The target is bovine C-X-C motif chemokine 10, a small secreted protein that attracts immune cells. The site considered here consists of a strand with exposed backbone and a neighbouring helical region.

Target sequence: VPLSRNTRCSCIEISNGSVNPRSLEKLEVIPASQSCPRVEIIATMKKNGEKRCLNPESKTIKNLLKAINKQRTKRSPRTRKEA

Starting nanobody (VHH): EVQLVESGGGLVQAGGSLRLFCAASGFTGEDEAMAWLRQAPGKRREWVADIRRSGKVAYADSVKDRFTISRDNAKNTVSLQMNSLKPEDTAIYFCARLLVFGGYVVVFGGGEGDYWGQGTQVTVSS

A model of the two together, with the target as the first chain:
């Protein structure tokens, strides 16, 4: 999916290739905000530290995010509790 | 409620050492990483190091071999031993809790899914 214009988004282009979780060092999930109206998924690869922007609309990435969020929900019944 | 409190910052001469400490409370998830991030003046916050509950560690290239991250899982504390400090290490250092899924660390940018402390200032003078 081509990226539309945005002044503060980190991703310029999106990779639609599959990603092997064993090759990942880090995955950044950046929610939509005032500065970037779309979710950005940035993978850092173990080899050479290369960064790739993943397509949040692809079925593979949606399934990955669902699994991550399920883990977050099971482990953190109150993730936002502020005094 | 999750709370993170950093301590141990201060002024140190280049080549010196400093140990940062982070106390965490309110969350005891099984697959978590504790991390140190830093923000230098005028720059974005950057990841420095993380340590998983298993003890597995990872470091940014800029600090590799100079910094050592460690944790005490029973006390939910993490520390960062910083050796051979350089002026470019000057920053506010933040302790954070990150989600681990499979073999990689998950960082929720924007702070909505992550927990951050108030930070501790490290200043390295020449």

Numbering runs sequentially along each chain and follows no antibody scheme. The binder's CDR3 loop pairs with the target strand, E25 to I30, and reaches the helix around target I68 and R72. All structures and binding outcomes here are computed predictions, not measurements. Each trial makes one edit to the reference, the best design so far, which is initially the starting nanobody.

## Trial 1: V105→F

V105→F, in CDR3, is predicted to diminish binding and is set aside. The valine's backbone hydrogen-bonds to the backbone of target E25 and L27, whereas the variant cannot be placed reliably on the target. Valine's β-branched shape favors strands, so phenylalanine may support this pairing less well.

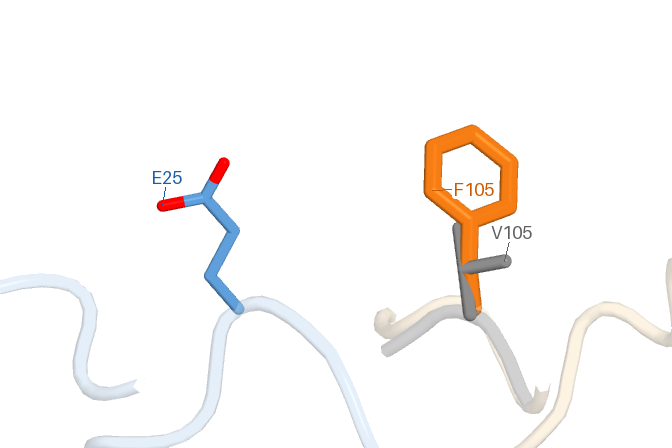
V105→F near target E25, with the old side chain in gray, the new one in orange and the target in blue. In every panel, a dashed line is a polar contact in that particular model; only those that persist from model to model count as bonds in the text.

## Trial 2: Y104→H

Predicted binding also diminishes with the adjacent edit Y104→H, and the reference stands. Tyrosine rests against target L24, E25 and L27; with histidine, the arrangement of the complex is uncertain. A smaller, more polar ring is plausibly a poorer partner for the leucines.

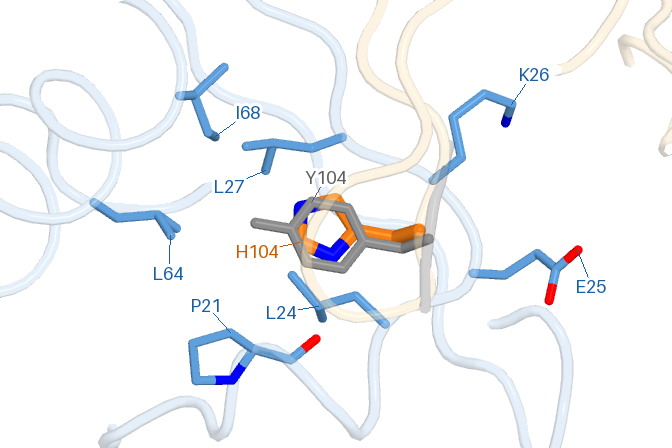
Y104→H among target residues including L24, E25 and L27.

## Trial 3: V106→Y

The CDR3 edit V106→Y is predicted to diminish binding sharply, so valine stays. It lies against I68 of the target helix, while the tyrosine variant has no dependable binding geometry. The space between strand and helix may be too tight for an aromatic ring.

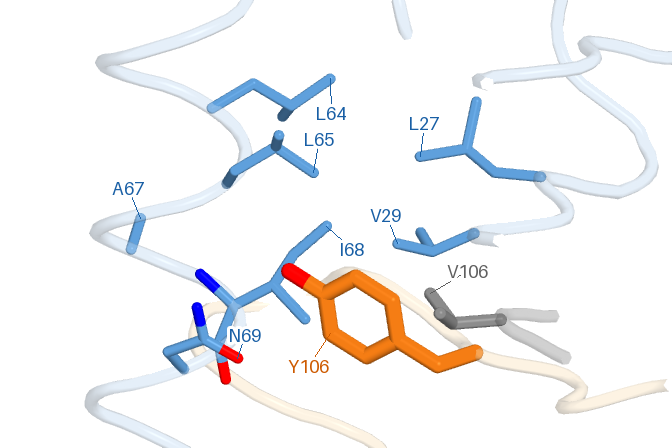
V106→Y laid onto the reference pose, with target L27, V29, L64 and I68.

## Trial 4: Y115→S

Y115→S, at the end of CDR3, leaves predicted binding about the same and is not kept. Neither residue holds a lasting contact with the target, which probably explains why the ring is dispensable.

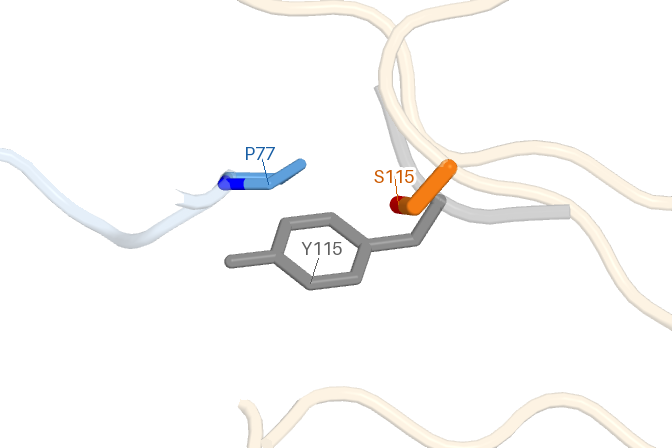
Y115→S near target P77, with the old binder laid onto the new pose.

## Trial 5: G111→Q

Little change in binding is predicted for G111→Q, and the reference retains glycine. This CDR3 position makes no consistent target contact in either form, so the added amide appears to find no partner.

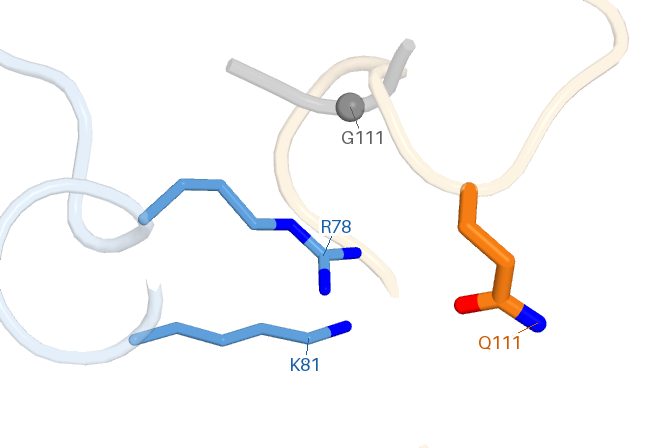
G111→Q near target R78 and K81, with the old binder laid onto the new pose.

## Trial 6: F108→L

F108→L, in CDR3, is predicted to diminish binding and is dropped. Phenylalanine spans the target's strand and helix, touching V29, I68 and R72, but the leucine variant has no well-defined placement. Leucine is also hydrophobic, so the ring's reach and flat face may be what matters.

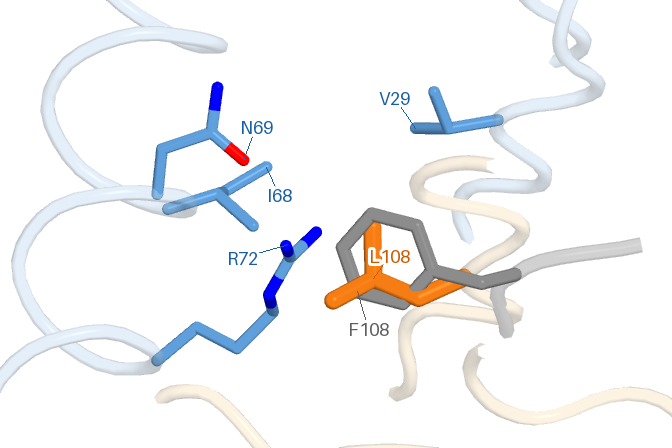
F108→L with target V29, I68, N69 and R72.

## Trial 7: L99→R

With L99→R in CDR3, predicted binding holds roughly level, and the reference is unchanged. Leucine sits against target Q71 and R72, whereas arginine only grazes target R72 and R75, which share its charge. The binder shifts, and its F101 loses contact with target A67. These losses do not explain the even result.

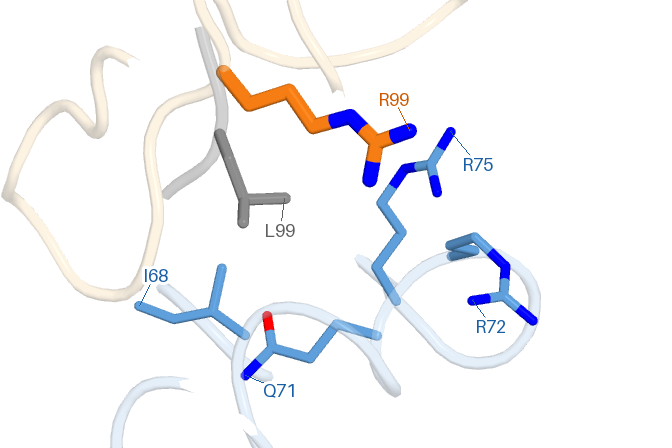
L99→R beside target I68, Q71, R72 and R75.

## Trial 8: A58→K

A58→K, in CDR2, is predicted to diminish binding greatly and is discarded. Alanine has no persistent target contact, and the variant cannot be positioned with confidence, so contacts offer no explanation. A long, positive side chain might crowd the interface or be repelled by target K46.

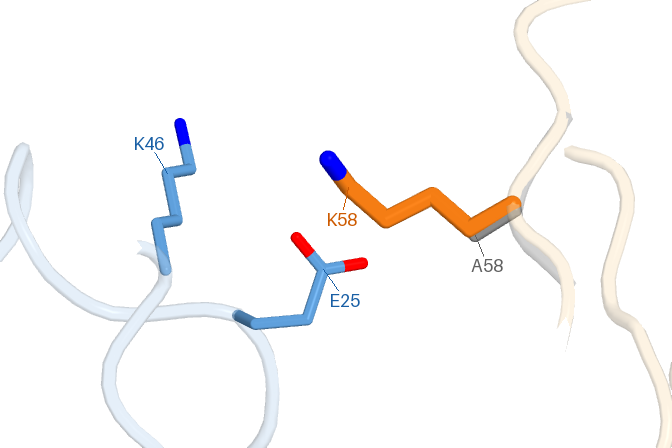
A58→K laid onto the reference pose, with target E25 and K46.

## Trial 9: Y104→I

The CDR3 edit Y104→I is predicted to boost binding, and the variant becomes the reference. Isoleucine keeps tyrosine's contacts with target L24 and L27 and exchanges target E25 for K26. Elsewhere, binder K56 now meets target E25, and binder L99 reaches target R75. Taken with the histidine variant, this suggests that the leucine-lined patch prefers a more hydrophobic partner.

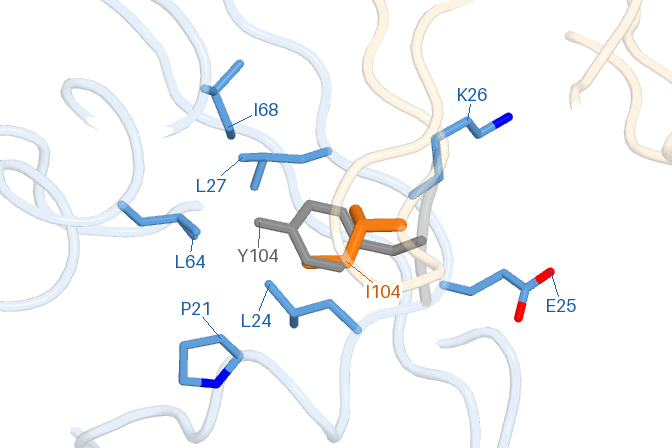
Y104→I among target residues including L24, K26 and L27.

## Trial 10: F108→Y

F108→Y makes little difference to predicted binding and is not adopted. In this reference, either ring in CDR3 lies against target V29 and R72, consistent with a need for aromatic shape. Binder D50 loses a salt bridge to target K26, and binder K56 its contact with target E25, at no evident net cost.

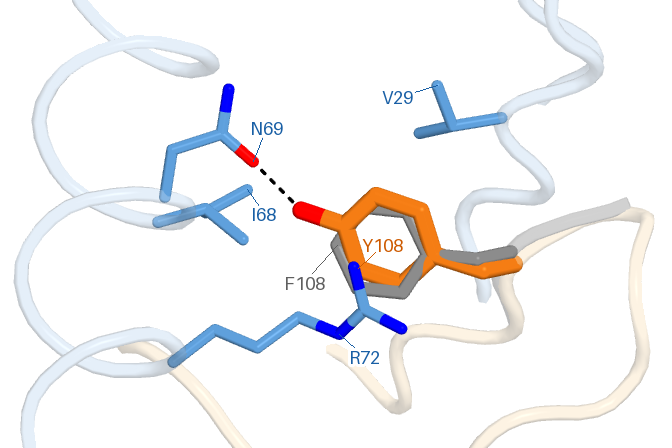
F108→Y with target V29, I68, N69 and R72.

## Trial 11: R53→Y

A boost in binding is predicted for R53→Y in CDR2, which joins Y104→I in the reference. Neither arginine nor tyrosine engages the target steadily. The salt bridge from binder D50 to target K26 disappears, as does the contact of binder K56 with target E25. The contacts leave this gain unexplained.

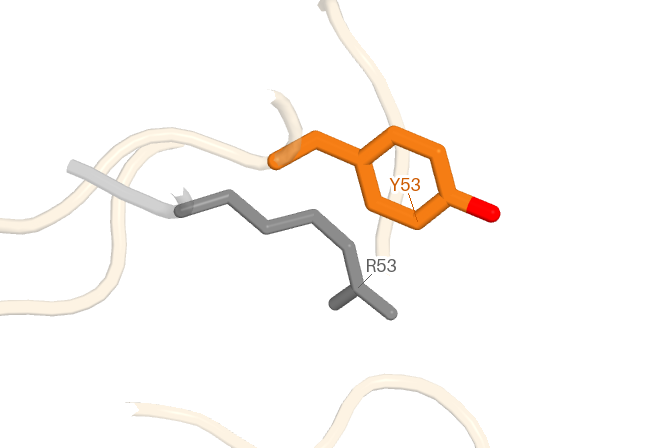
R53→Y, with no target residue close enough to be drawn.

## Trial 12: L99→T

Predicted binding is essentially unchanged by L99→T in CDR3, so leucine remains. Leucine touches target Q71, R72 and R75; threonine keeps the R72 contact and hydrogen-bonds to R75. The backbone of binder V100 also gains a hydrogen bond to target Q71. Polar bonds may compensate for the lost packing.

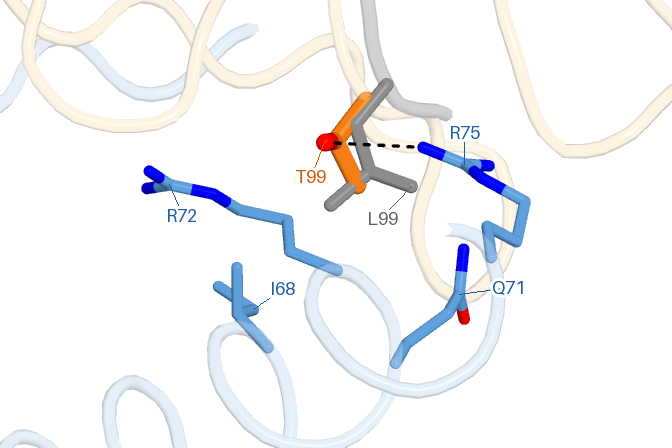
L99→T beside target I68, Q71, R72 and R75.

## Trial 13: G109→Y

G109→Y, in CDR3, is predicted to boost binding and is carried forward. Glycine offers only backbone hydrogen bonding to target V29. Tyrosine preserves this, lies across target E28 and I30, and hydrogen-bonds to E28. Alternate side chains of a strand point the same way, presenting a surface that a ring can cover. That addition seems to outweigh a lost salt bridge between binder D114 and target R75.

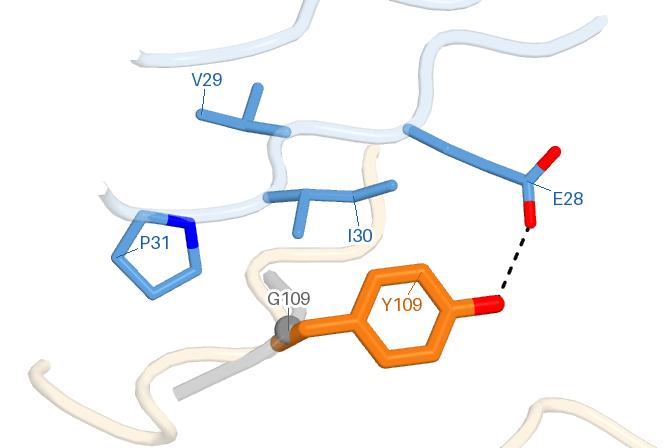
G109→Y against target E28, V29, I30 and P31.

## Trial 14: G103→R

The CDR3 edit G103→R has no clear effect on predicted binding and is left out. Glycine brushes target L24 and E25, while arginine brings its positive charge near target K46. Binder I104 loses contact with target L27, but binder V100 gains a backbone hydrogen bond to target Q71, and binder D114 a salt bridge to target R75. These changes may cancel.

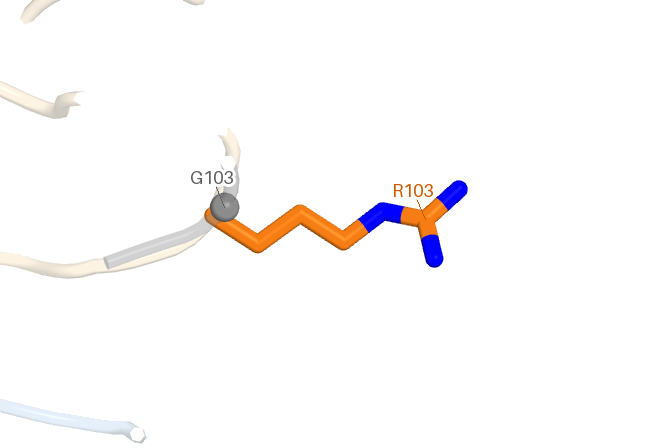
G103→R, with no target residue near enough to appear.

## Trial 15: Y115→D

Binding is predicted to stay much the same with Y115→D, and the reference keeps tyrosine. That CDR3 ring now rests on target S76, whereas aspartate finds no steady partner, despite the arginines in this part of the target.

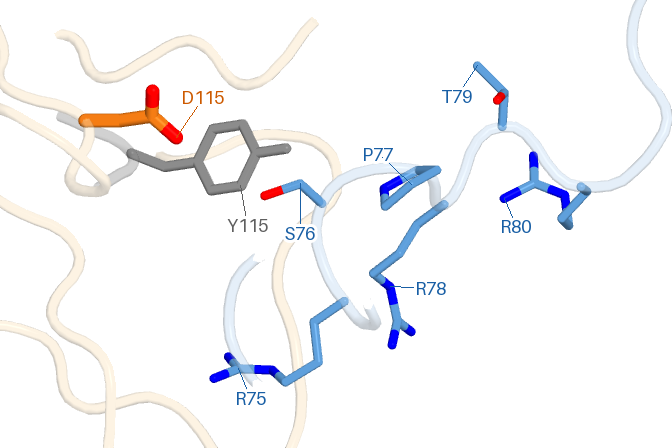
Y115→D beside the target segment from R75 to R80.

## Trial 16: Y115→N

Y115→N likewise leaves predicted binding level and is not retained. Neutral asparagine gives up the contact with target S76 just as aspartate does, suggesting that neither this contact nor a negative charge here counts for much.

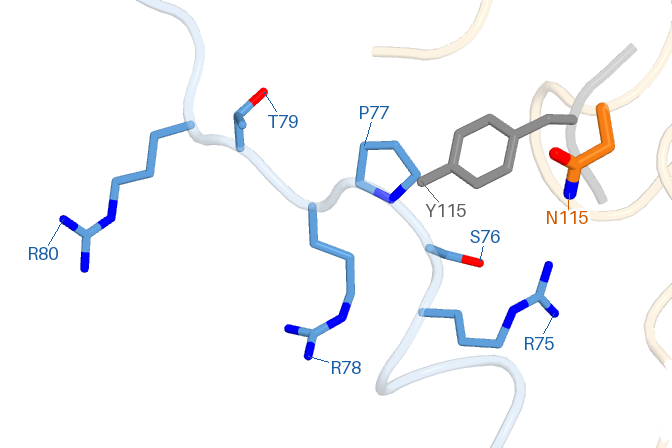
Y115→N beside target S76 and its neighbours.

## Trial 17: F108→Y

Repeated with binder Y53 and Y109 present, F108→Y is again predicted to leave binding about the same, and phenylalanine stays. Both rings contact target V29, I68 and R72. The hydroxyl appears to be tolerated without adding anything.

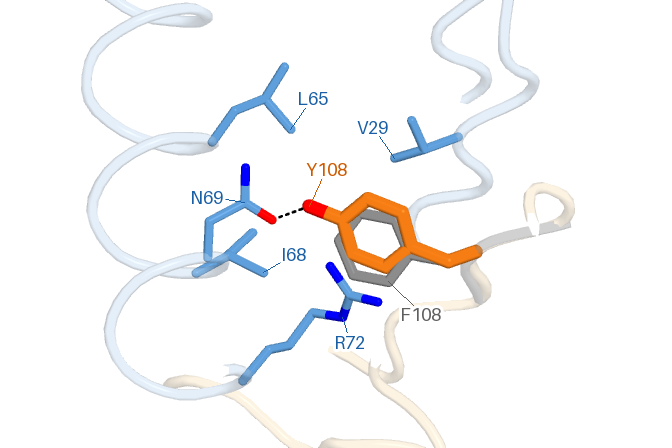
F108→Y with target V29, L65, I68, N69 and R72.

## Trial 18: Y115→W

No appreciable change in binding is predicted for Y115→W, so the reference stands. Tryptophan leans on target S76 as tyrosine does, and its larger ring picks up no further partner.

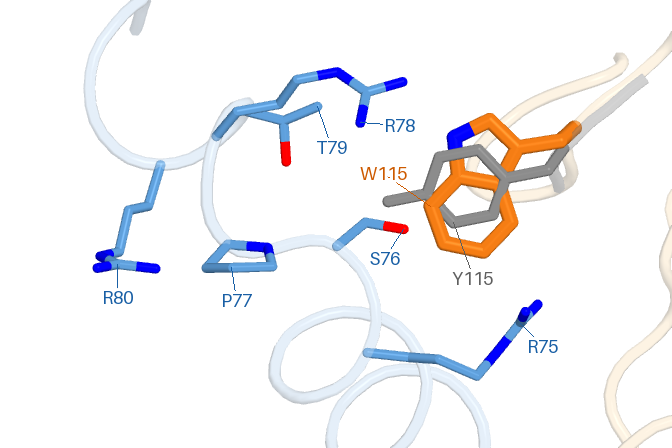
Y115→W alongside target residues R75 to R80.

## The resulting design

The best design carries Y104→I, R53→Y and G109→Y. It is predicted to bind far better than the start, and its interface is modelled with confidence.

Final sequence: EVQLVESGGGLVQAGGSLRLFCAASGFTGEDEAMAWLRQAPGKRREWVADIRYSGKVAYADSVKDRFTISRDNAKNTVSLQMNSLKPEDTAIYFCARLLVFGGIVVVFYGGEGDYWGQGTQVTVSS

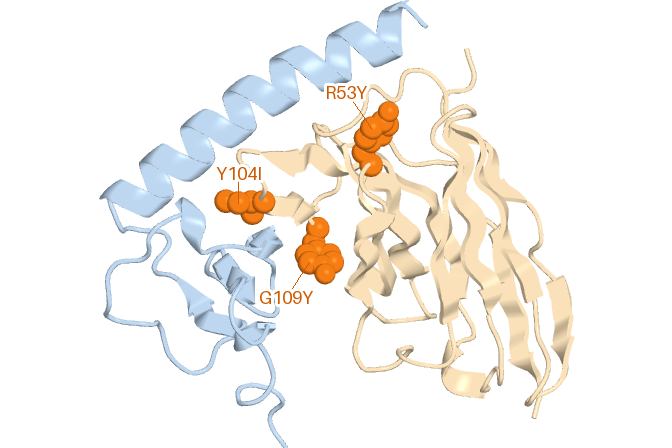
The final complex, with the target in pale blue, the binder in pale orange and the side chains that differ from the start as orange spheres.

## What the target wants from a binder

The predictions favor a CDR3 that pairs with the target strand while presenting hydrophobic side chains to the helix. Binder V105, V107 and Y109 make backbone hydrogen bonds along target E25, L27 and V29, and binder F101, V106 and F108 gather around target I68. Salt bridges flank this core, from binder R52 and K56 to target E25 and from binder E32 to target R75, although no trial tests them directly.

Among the binder side chains tried, the preference is for aliphatic isoleucine at 104, compact valines at 105 and 106, an aromatic ring at 108, and tyrosine at 109 to cover target E28 and I30. Tyrosine is also favored at binder position 53, for no visible reason. Binder positions 99, 103, 111 and 115 accept the substitutions tried without gain. The predictions argue against bulky rings at 105 or 106, histidine at 104, leucine at 108, and lysine in place of the small alanine at 58.